Tuning a minibinder against a Bacillaceae DUF2513 protein

The site on this target, a DUF2513 domain-containing protein from Bacillaceae, poses a problem of mixed chemistry. Its helices present greasy side chains among both acids and bases, and the chain ends in a short loop with exposed backbone. A binder has to cover the nonpolar surface without leaving nearby polar groups short of partners.

Target sequence: MKLNYDCVRSILLELEENLTLNDGVTLYQLKDFETFKEYGYETSVYALTKLIEADFLNGSVSRADNKIDYIGVGSITWDGHQFLDNIRDNAVWSKTKDAVKSLSSVSLSILSNVGESITKKLIGLE

Starting binder sequence: SAEAEAIRAYFARKAEQDPRTARYYIRLTEEVLEERRQAGIPGSPSSKAIRRFLRRLRRILRRLLQ

Structure prediction before any mutation:
């Protein structure tokens, strides 16, 4: 299953709006997110699992009978916030996607490095 | 160029949000300068602009830590 990069960005932005210092969100609440409505359950859950695996989100996923049984997201990590901040700007996001579009699929770690590399190129413009 | 300075100003505004963000952009800017040094172009006009930007970021960090 391929990672949808626009879904990753969308879910991070929506989590930023919905997470509070003391309260996380569960799969029950996540199903009502605009991201889940736009991208669908499978794409959105896959993006969340990859964000947790990459340590961009503090959260947990449990499975029963080869099905997702629970998702809890407590917070966006500092690395997750910095990744989001680099890709929040639409021009940076477009360039980041363009940089990886010829590849069949890249991990979030690679995508984050590309976004950071684009930021460095912008810092170095004449 | 005016466009390049506008882009760096955008990053300076983000650095003003908190010390950790300021340190992040300082690190990236130091990496840009080191990469240019290793590539043999440390004295170019853009390297001077990048050093001015680094000084600006360091001033932002000092102000945030007061």
């Amino acid at each position: 299953m391929k990672l949808n990069y626009d879904c990753v960005r969308s879910i991070l932005l929506e989590l930023e709006e919905n997470l509070t210092l003391n309260d996380g969100v569960t799969l029950y609440q996540l199903k009502d997110f605009e991201t889940f409505k736009e991208y669908g359950y499978e794409t959105s859950v896959y993006a969340l699992t990859k964000l947790i695996e990459a340590d961009f989100l503090n959260g947990s996923v449990s499975r029963a009978d080869n099905k997702i049984d629970y998702i809890g997201v407590g917070s966006i990590t500092w690395d997750g916030h910095q990744f989001l901040d680099n890709i929040r700007d639409n021009a940076v996001w477009s360039k980041t996607k363009d940089a990886v579009k010829s590849l069949s699929s890249v991990s979030l770690s690679i995508l984050s490095n590309v976004g950071e590399s684009i930021t460095k190129k912008l810092i170095g413009l004449e | 160029s005016a466009e390049a300075e506008a882009i760096r100003a955008y990053f300076a505004r983000k650095a003003e949000q908190d010390p950790r963000t300021a340190r992040y952009y300082i690190r990236l800017t130091e990496e840009v300068l080191e990469e240019r040094r290793q590539a043999g172009i440390p004295g170019s006009p853009s390297s001077k602009a990048i050093r001015r930007f680094l000084r600006r970021l360091r001033r932002i960090l000092r102000r945030l830590l007061q």

All structures and effects here are computational, with each outcome decided by a prediction and none by an assay. The binder has 66 residues, so any higher residue number belongs to the target.

At the start, the binder's first helix lays I7 and F11 against the target's L122, with F11 also reaching T119 and I123. The second helix hydrogen bonds to N86 and E116 through Y24 and forms salt bridges with E116 and K120. The third meets I123, G124 and E126. Each variant is compared with the template, meaning the best design so far.

Where R20I and Y25L are made, the binder's predicted affinity falls sharply. Both lie in the second helix, where R20 rests against the target's W78 and Y25 grazes Q82, N86 and T119. The pair swaps polar groups for hydrocarbon beside a largely polar surface, but the variant cannot be placed reliably, so the cause stays open.

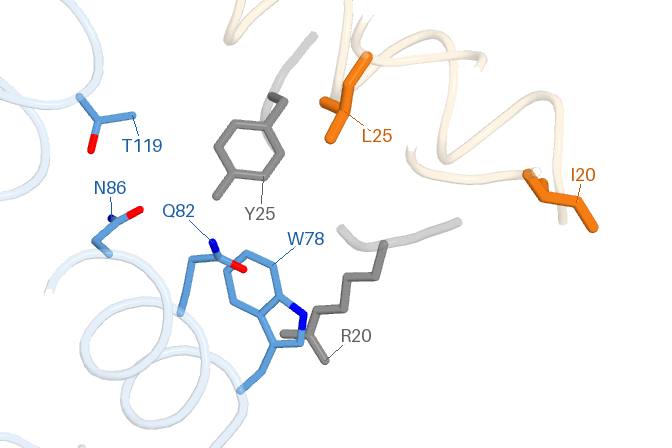
R20I and Y25L laid onto the template's pose near W78, Q82, N86 and T119, with old side chains gray, new ones orange and target residues blue. These views use one predicted model apiece and draw its polar contacts as dashes; some don't hold up in repeat predictions, and the text doesn't count them.

As I read the prediction, A4N, Y25Q and S46K together are a large loss for binding. In the template, A4 nestles against the target's L125 and E126, and S46 hydrogen bonds to E126. Lysine might seem a natural partner for that acid, but longer side chains could crowd the target's tail. With no dependable pose, neither this idea nor the loss of the lightly engaged Y25 ring can be judged.

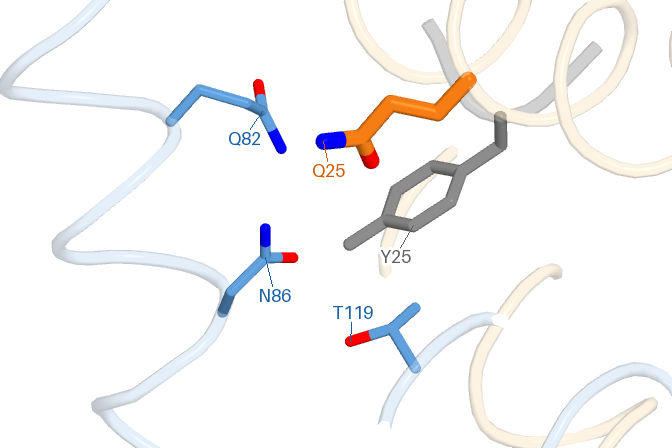
Y25Q laid onto the template's pose beside the target's Q82, N86 and T119.

For the Y24A, Y25K, L28F variant, the computed verdict is strongly detrimental. Alanine removes the Y24 ring and its hydrogen bonds to the target's N86 and E116. Next door, lysine adds a charge, while phenylalanine brings bulk where L28 fits against E116, T119 and K120. Any of these could be responsible, and no convincing complex emerges.

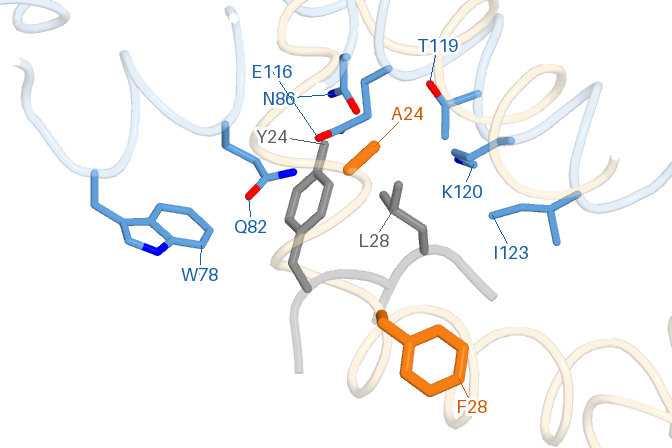
Y24A and L28F laid onto the template's pose among the target's W78, Q82, N86, E116, T119, K120 and I123.

Incorporating F11S and V32A is predicted to boost affinity greatly. Both shrink a side chain: S11 only brushes the target's I123, where F11 covered three residues, and A32 retains just a light touch on K120 and G124. Elsewhere, the binder's I7 reaches D89, R8 leans on I123 and S1 gains a backbone hydrogen bond with E126. Smaller residues may let the helices settle differently, though the contacts do not readily explain so large a gain. This variant becomes the template.

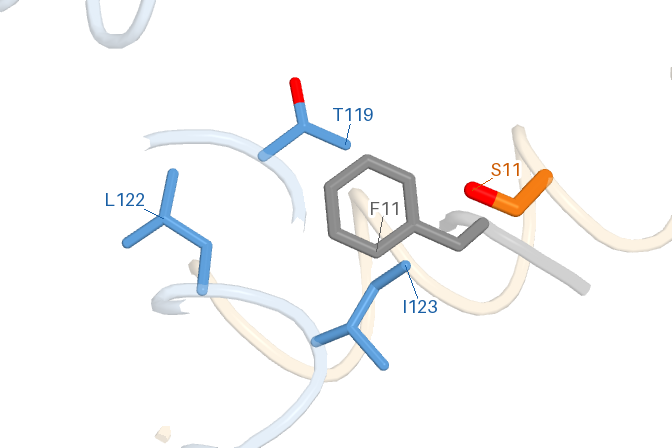
F11S beside the target's T119, L122 and I123.

Where L28V, A32V and R36Q are made in the second helix, modelled affinity drops steeply. Locally, the changes look attractive: V28 touches the target's E116 and K120, V32 regains K120, and Q36 hydrogen bonds to the backbone of G124. However, the binder's I7 leaves D89 and T29 leaves I123. New contacts at the substituted positions evidently need not improve the whole interface.

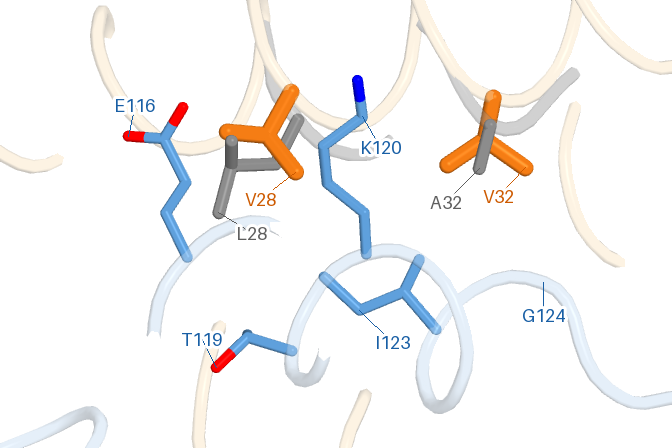
L28V and A32V near the target's E116, T119, K120, I123 and G124.

The way I see it, combining E3K, R20Q, T29Y and E31L is a major predicted loss for binding. E3K reverses a charge near the target's K95, R20Q shortens the side chain resting on W78, T29Y puts a large ring where threonine meets I123, and E31L removes a salt bridge to K120. Repulsion and crowding are both plausible, but the variant's placement is too uncertain to tell.

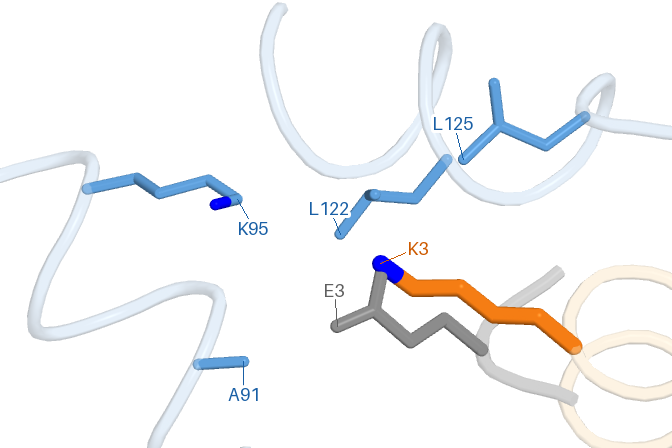
E3K near the target's A91, K95, L122 and L125.

The S11F, L28V, R36Q variant receives a beneficial verdict in the prediction. The binder shifts, and the restored F11 ring settles against the target's V92, L122 and I123, a nonpolar cluster well suited to it. V28 moves to T119 and K120, Q36 only skims G124, and the binder's Y10 switches its hydrogen bond from D85 to D89. L28V and R36Q also appeared in a losing variant with S11 and V32, so their value seems to depend on their neighbours. All three substitutions enter the template.

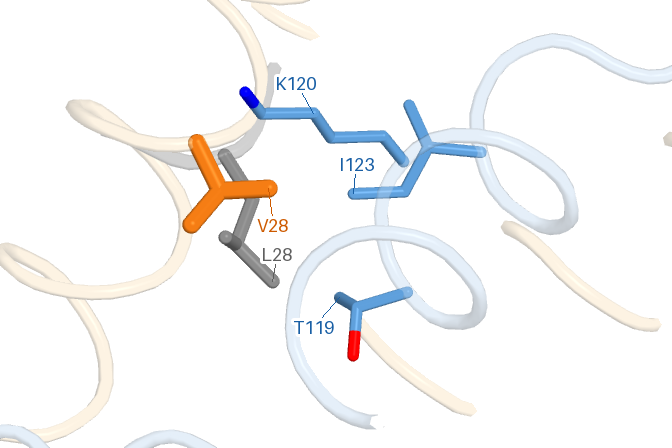
L28V beside the target's T119, K120 and I123, with the old binder laid onto the new pose.

Incorporating Y24L and S46G is expected to reduce affinity considerably. Y24 lies against the target's D85 and hydrogen bonds to N86, whereas leucine lacks a hydroxyl and makes only glancing contact. Glycine nearly lets go of E126 and may also loosen the third helix. The binder's F11 loses V92 as well, suggesting that the disturbance spreads beyond the two positions.

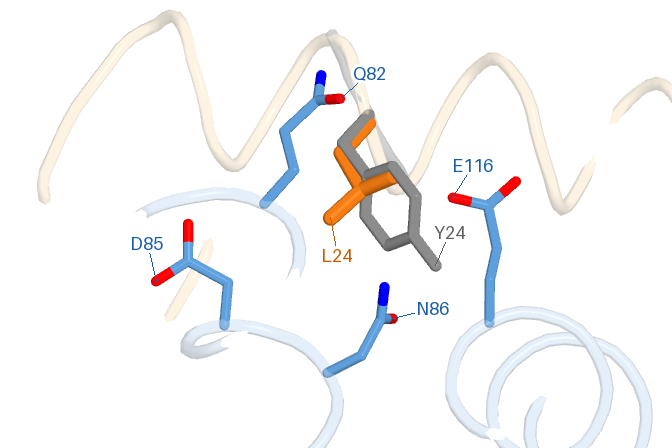
Y24L near the target's Q82, D85, N86 and E116, with the old binder laid onto the new pose.

Where F11L and V28I are made, computed affinity declines markedly. Both look conservative, yet the pose moves. L11 keeps only the target's I123 out of the three residues that phenylalanine covered, and I28 trades T119 for E116. The binder's E3 also ends up near the like-charged D89. Since serine served at position 11 in an earlier template, I suspect the combined fit matters more than the loss of the ring alone.

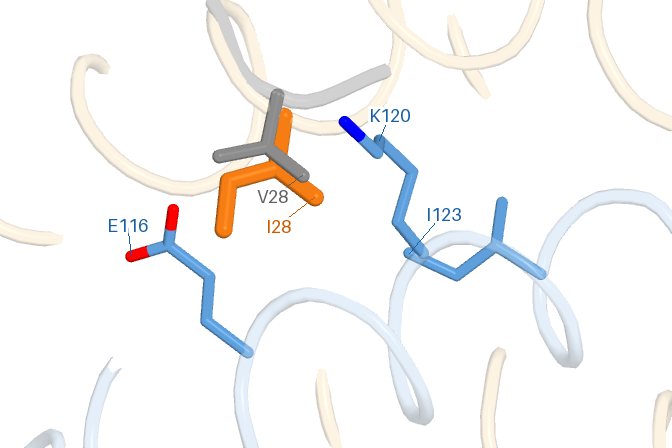
V28I beside the target's E116, K120 and I123, with the old binder laid onto the new pose.

By my reading, F11W, Y24F and F53R amount to a heavy loss in predicted binding. Tryptophan asks for more room at the target's nonpolar cluster, and F24 cannot hydrogen bond to N86. In the third helix, arginine puts a charge where F53 covers I123. No trustworthy pose is found, so these remain chemical suspicions.

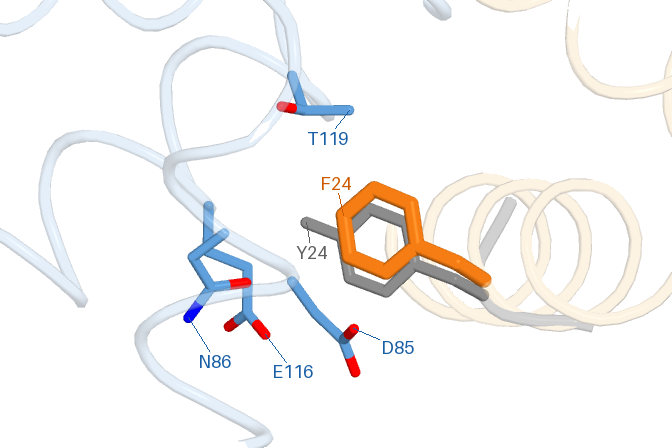
Y24F laid onto the template's pose near the target's D85, N86, E116 and T119.

With A4Y, Y24M, V28F and E35P, the modelled verdict is highly detrimental. Rings replace the compact A4, beside the target's L125 and E126, and V28, beside T119 and K120. Methionine gives up the tyrosine's bond to N86, while proline removes a salt bridge to K120 and can disrupt the second helix. The complex is too poorly defined to apportion blame.

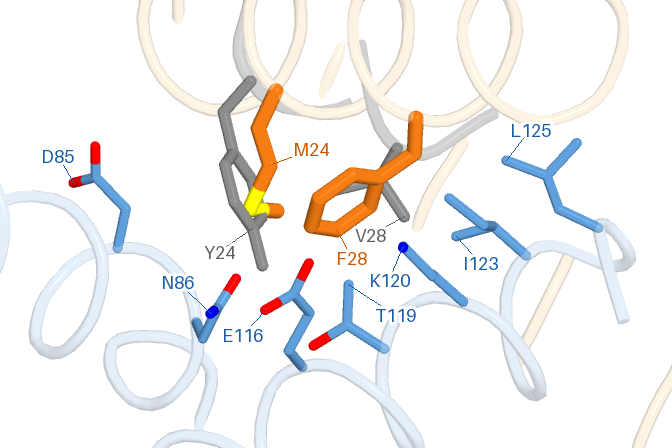
V28F and Y24M among the target's D85, N86, E116, T119, K120, I123 and L125.

Incorporating F11P and R27N is predicted to cut affinity severely. Proline lacks the backbone NH that a helix needs, so it may bend the first helix as well as uncovering the target's V92, L122 and I123. Asparagine cannot reproduce the R27 salt bridge to E116. Again, the binder finds no credible position.

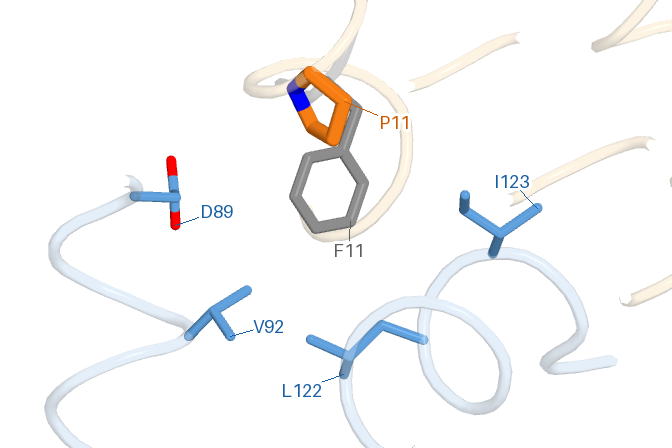
F11P laid onto the template's pose near the target's D89, V92, L122 and I123.

Where I7R, Y25L, A32V and S46N are made, predicted affinity climbs. I7 simply touched the target's L122, but R7 lies along L122 and L125 and hydrogen bonds to the backbone of both. N46 adds a hydrogen bond to the backbone of G124 while staying against E126. Carbonyls at the end of a helix often lack partners, so these donors plausibly suit the spot. L25 has only faint contact with T119 and I123, and V32 meets K120 as alanine did. None can be credited alone, and all four pass into the template.

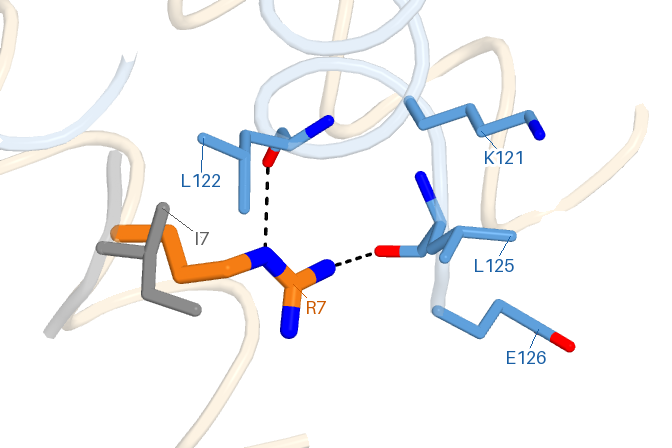
I7R beside the target's K121, L122, L125 and E126.

I take S1N, R8I, R27L and N46F to be a large loss for binding, as modelled. S1 hardly engages the target's E126, but the other three hold polar links: R8 to the backbone of I123, N46 to the backbone of G124, and R27 to the charge of E116. Their hydrocarbon replacements can supply none of these. That may explain the result, although there is no reliable structure to confirm it.

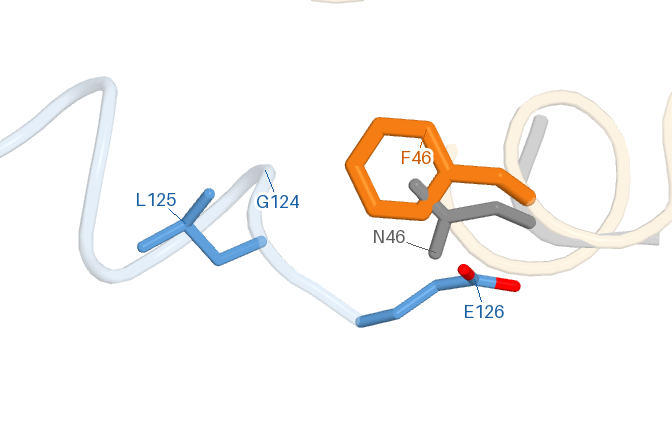
N46F laid onto the template's pose beside the target's G124, L125 and E126.

For the R7K, Y10V, Y24F variant, the predicted verdict is detrimental. K7 keeps the charge and touches the target's L125, but loses both of arginine's backbone hydrogen bonds. V10 has no lasting contact where tyrosine engaged D89 and A91. F24 still lies against D85 and N86 and adds T119, but forfeits the hydrogen bond. Preserving charge or ring shape appears insufficient when several hydrogen bonds go together.

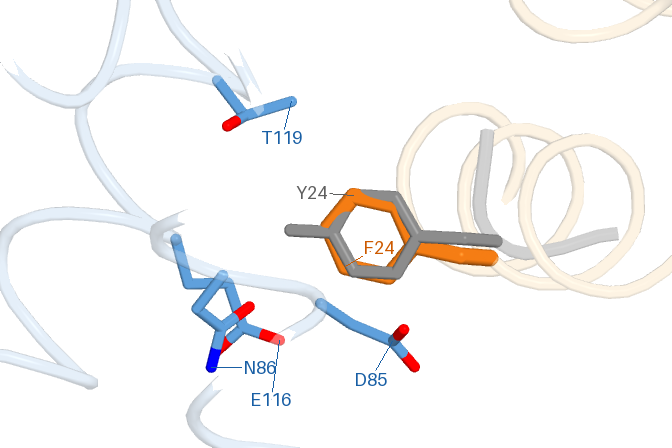
Y24F near the target's D85, N86, E116 and T119.

Incorporating Y24I and E31N is expected to lower affinity substantially. Isoleucine offers neither ring nor hydroxyl to the target's D85 and N86. Asparagine would remove the repulsion between E31 and E116, but also the salt bridge to K120. The pose is uncertain, leaving the two effects unresolved.

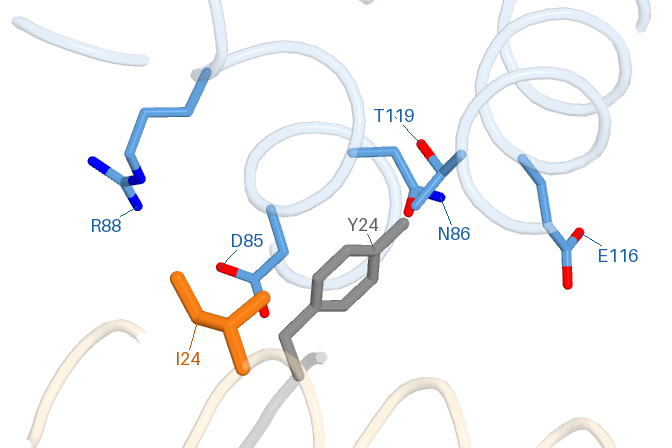
Y24I laid onto the template's pose among the target's D85, N86, R88, E116 and T119.

The best design overall is the last template, which differs from the start by I7R, Y25L, L28V, R36Q and S46N. It is predicted to bind far better than the starting binder, with a confidently modelled interface.

Final binder sequence: SAEAEARRAYFARKAEQDPRTARYLIRVTEEVLEEQRQAGIPGSPNSKAIRRFLRRLRRILRRLLQ

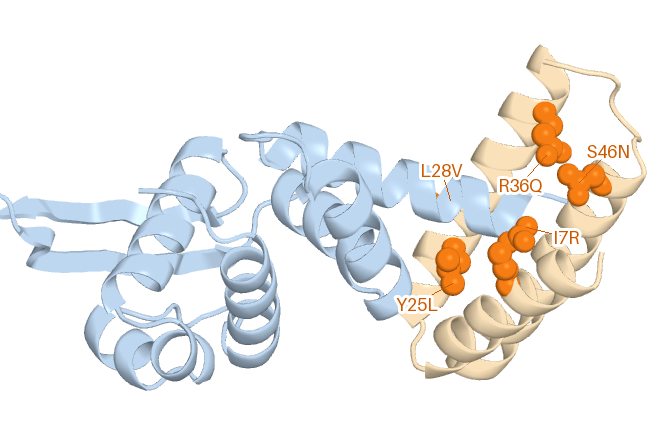
The final complex, with the target pale blue, the binder pale orange and side chains that differ from the start as orange spheres.

The predictions favor a binder that surrounds the target's I123 with nonpolar surface and offers hydrogen bonds to the adjacent backbone. Here F11, T29 and F53 supply the surface, with F11 also covering V92 and L122, although position 11 accepted serine in one setting. R7, R8 and N46 supply donors to the backbone from L122 to L125. On the polar side, the predictions favor tyrosines at 10 and 24 for D89 and N86. Every variant replacing Y24 fared worse, though always alongside other substitutions. Charges should be complementary, with R20 at D85, R27 at E116, and E31 and E35 at K120, which compact valines at 28 and 32 also flank.

The predictions disfavor combinations that put bulky rings at 4, 28 or 29, proline in the contacting helices, or hydrocarbon in place of hydrogen bond donors and salt bridges. Because every variant changes several positions, these preferences are inferences, to be checked again whenever the pose moves.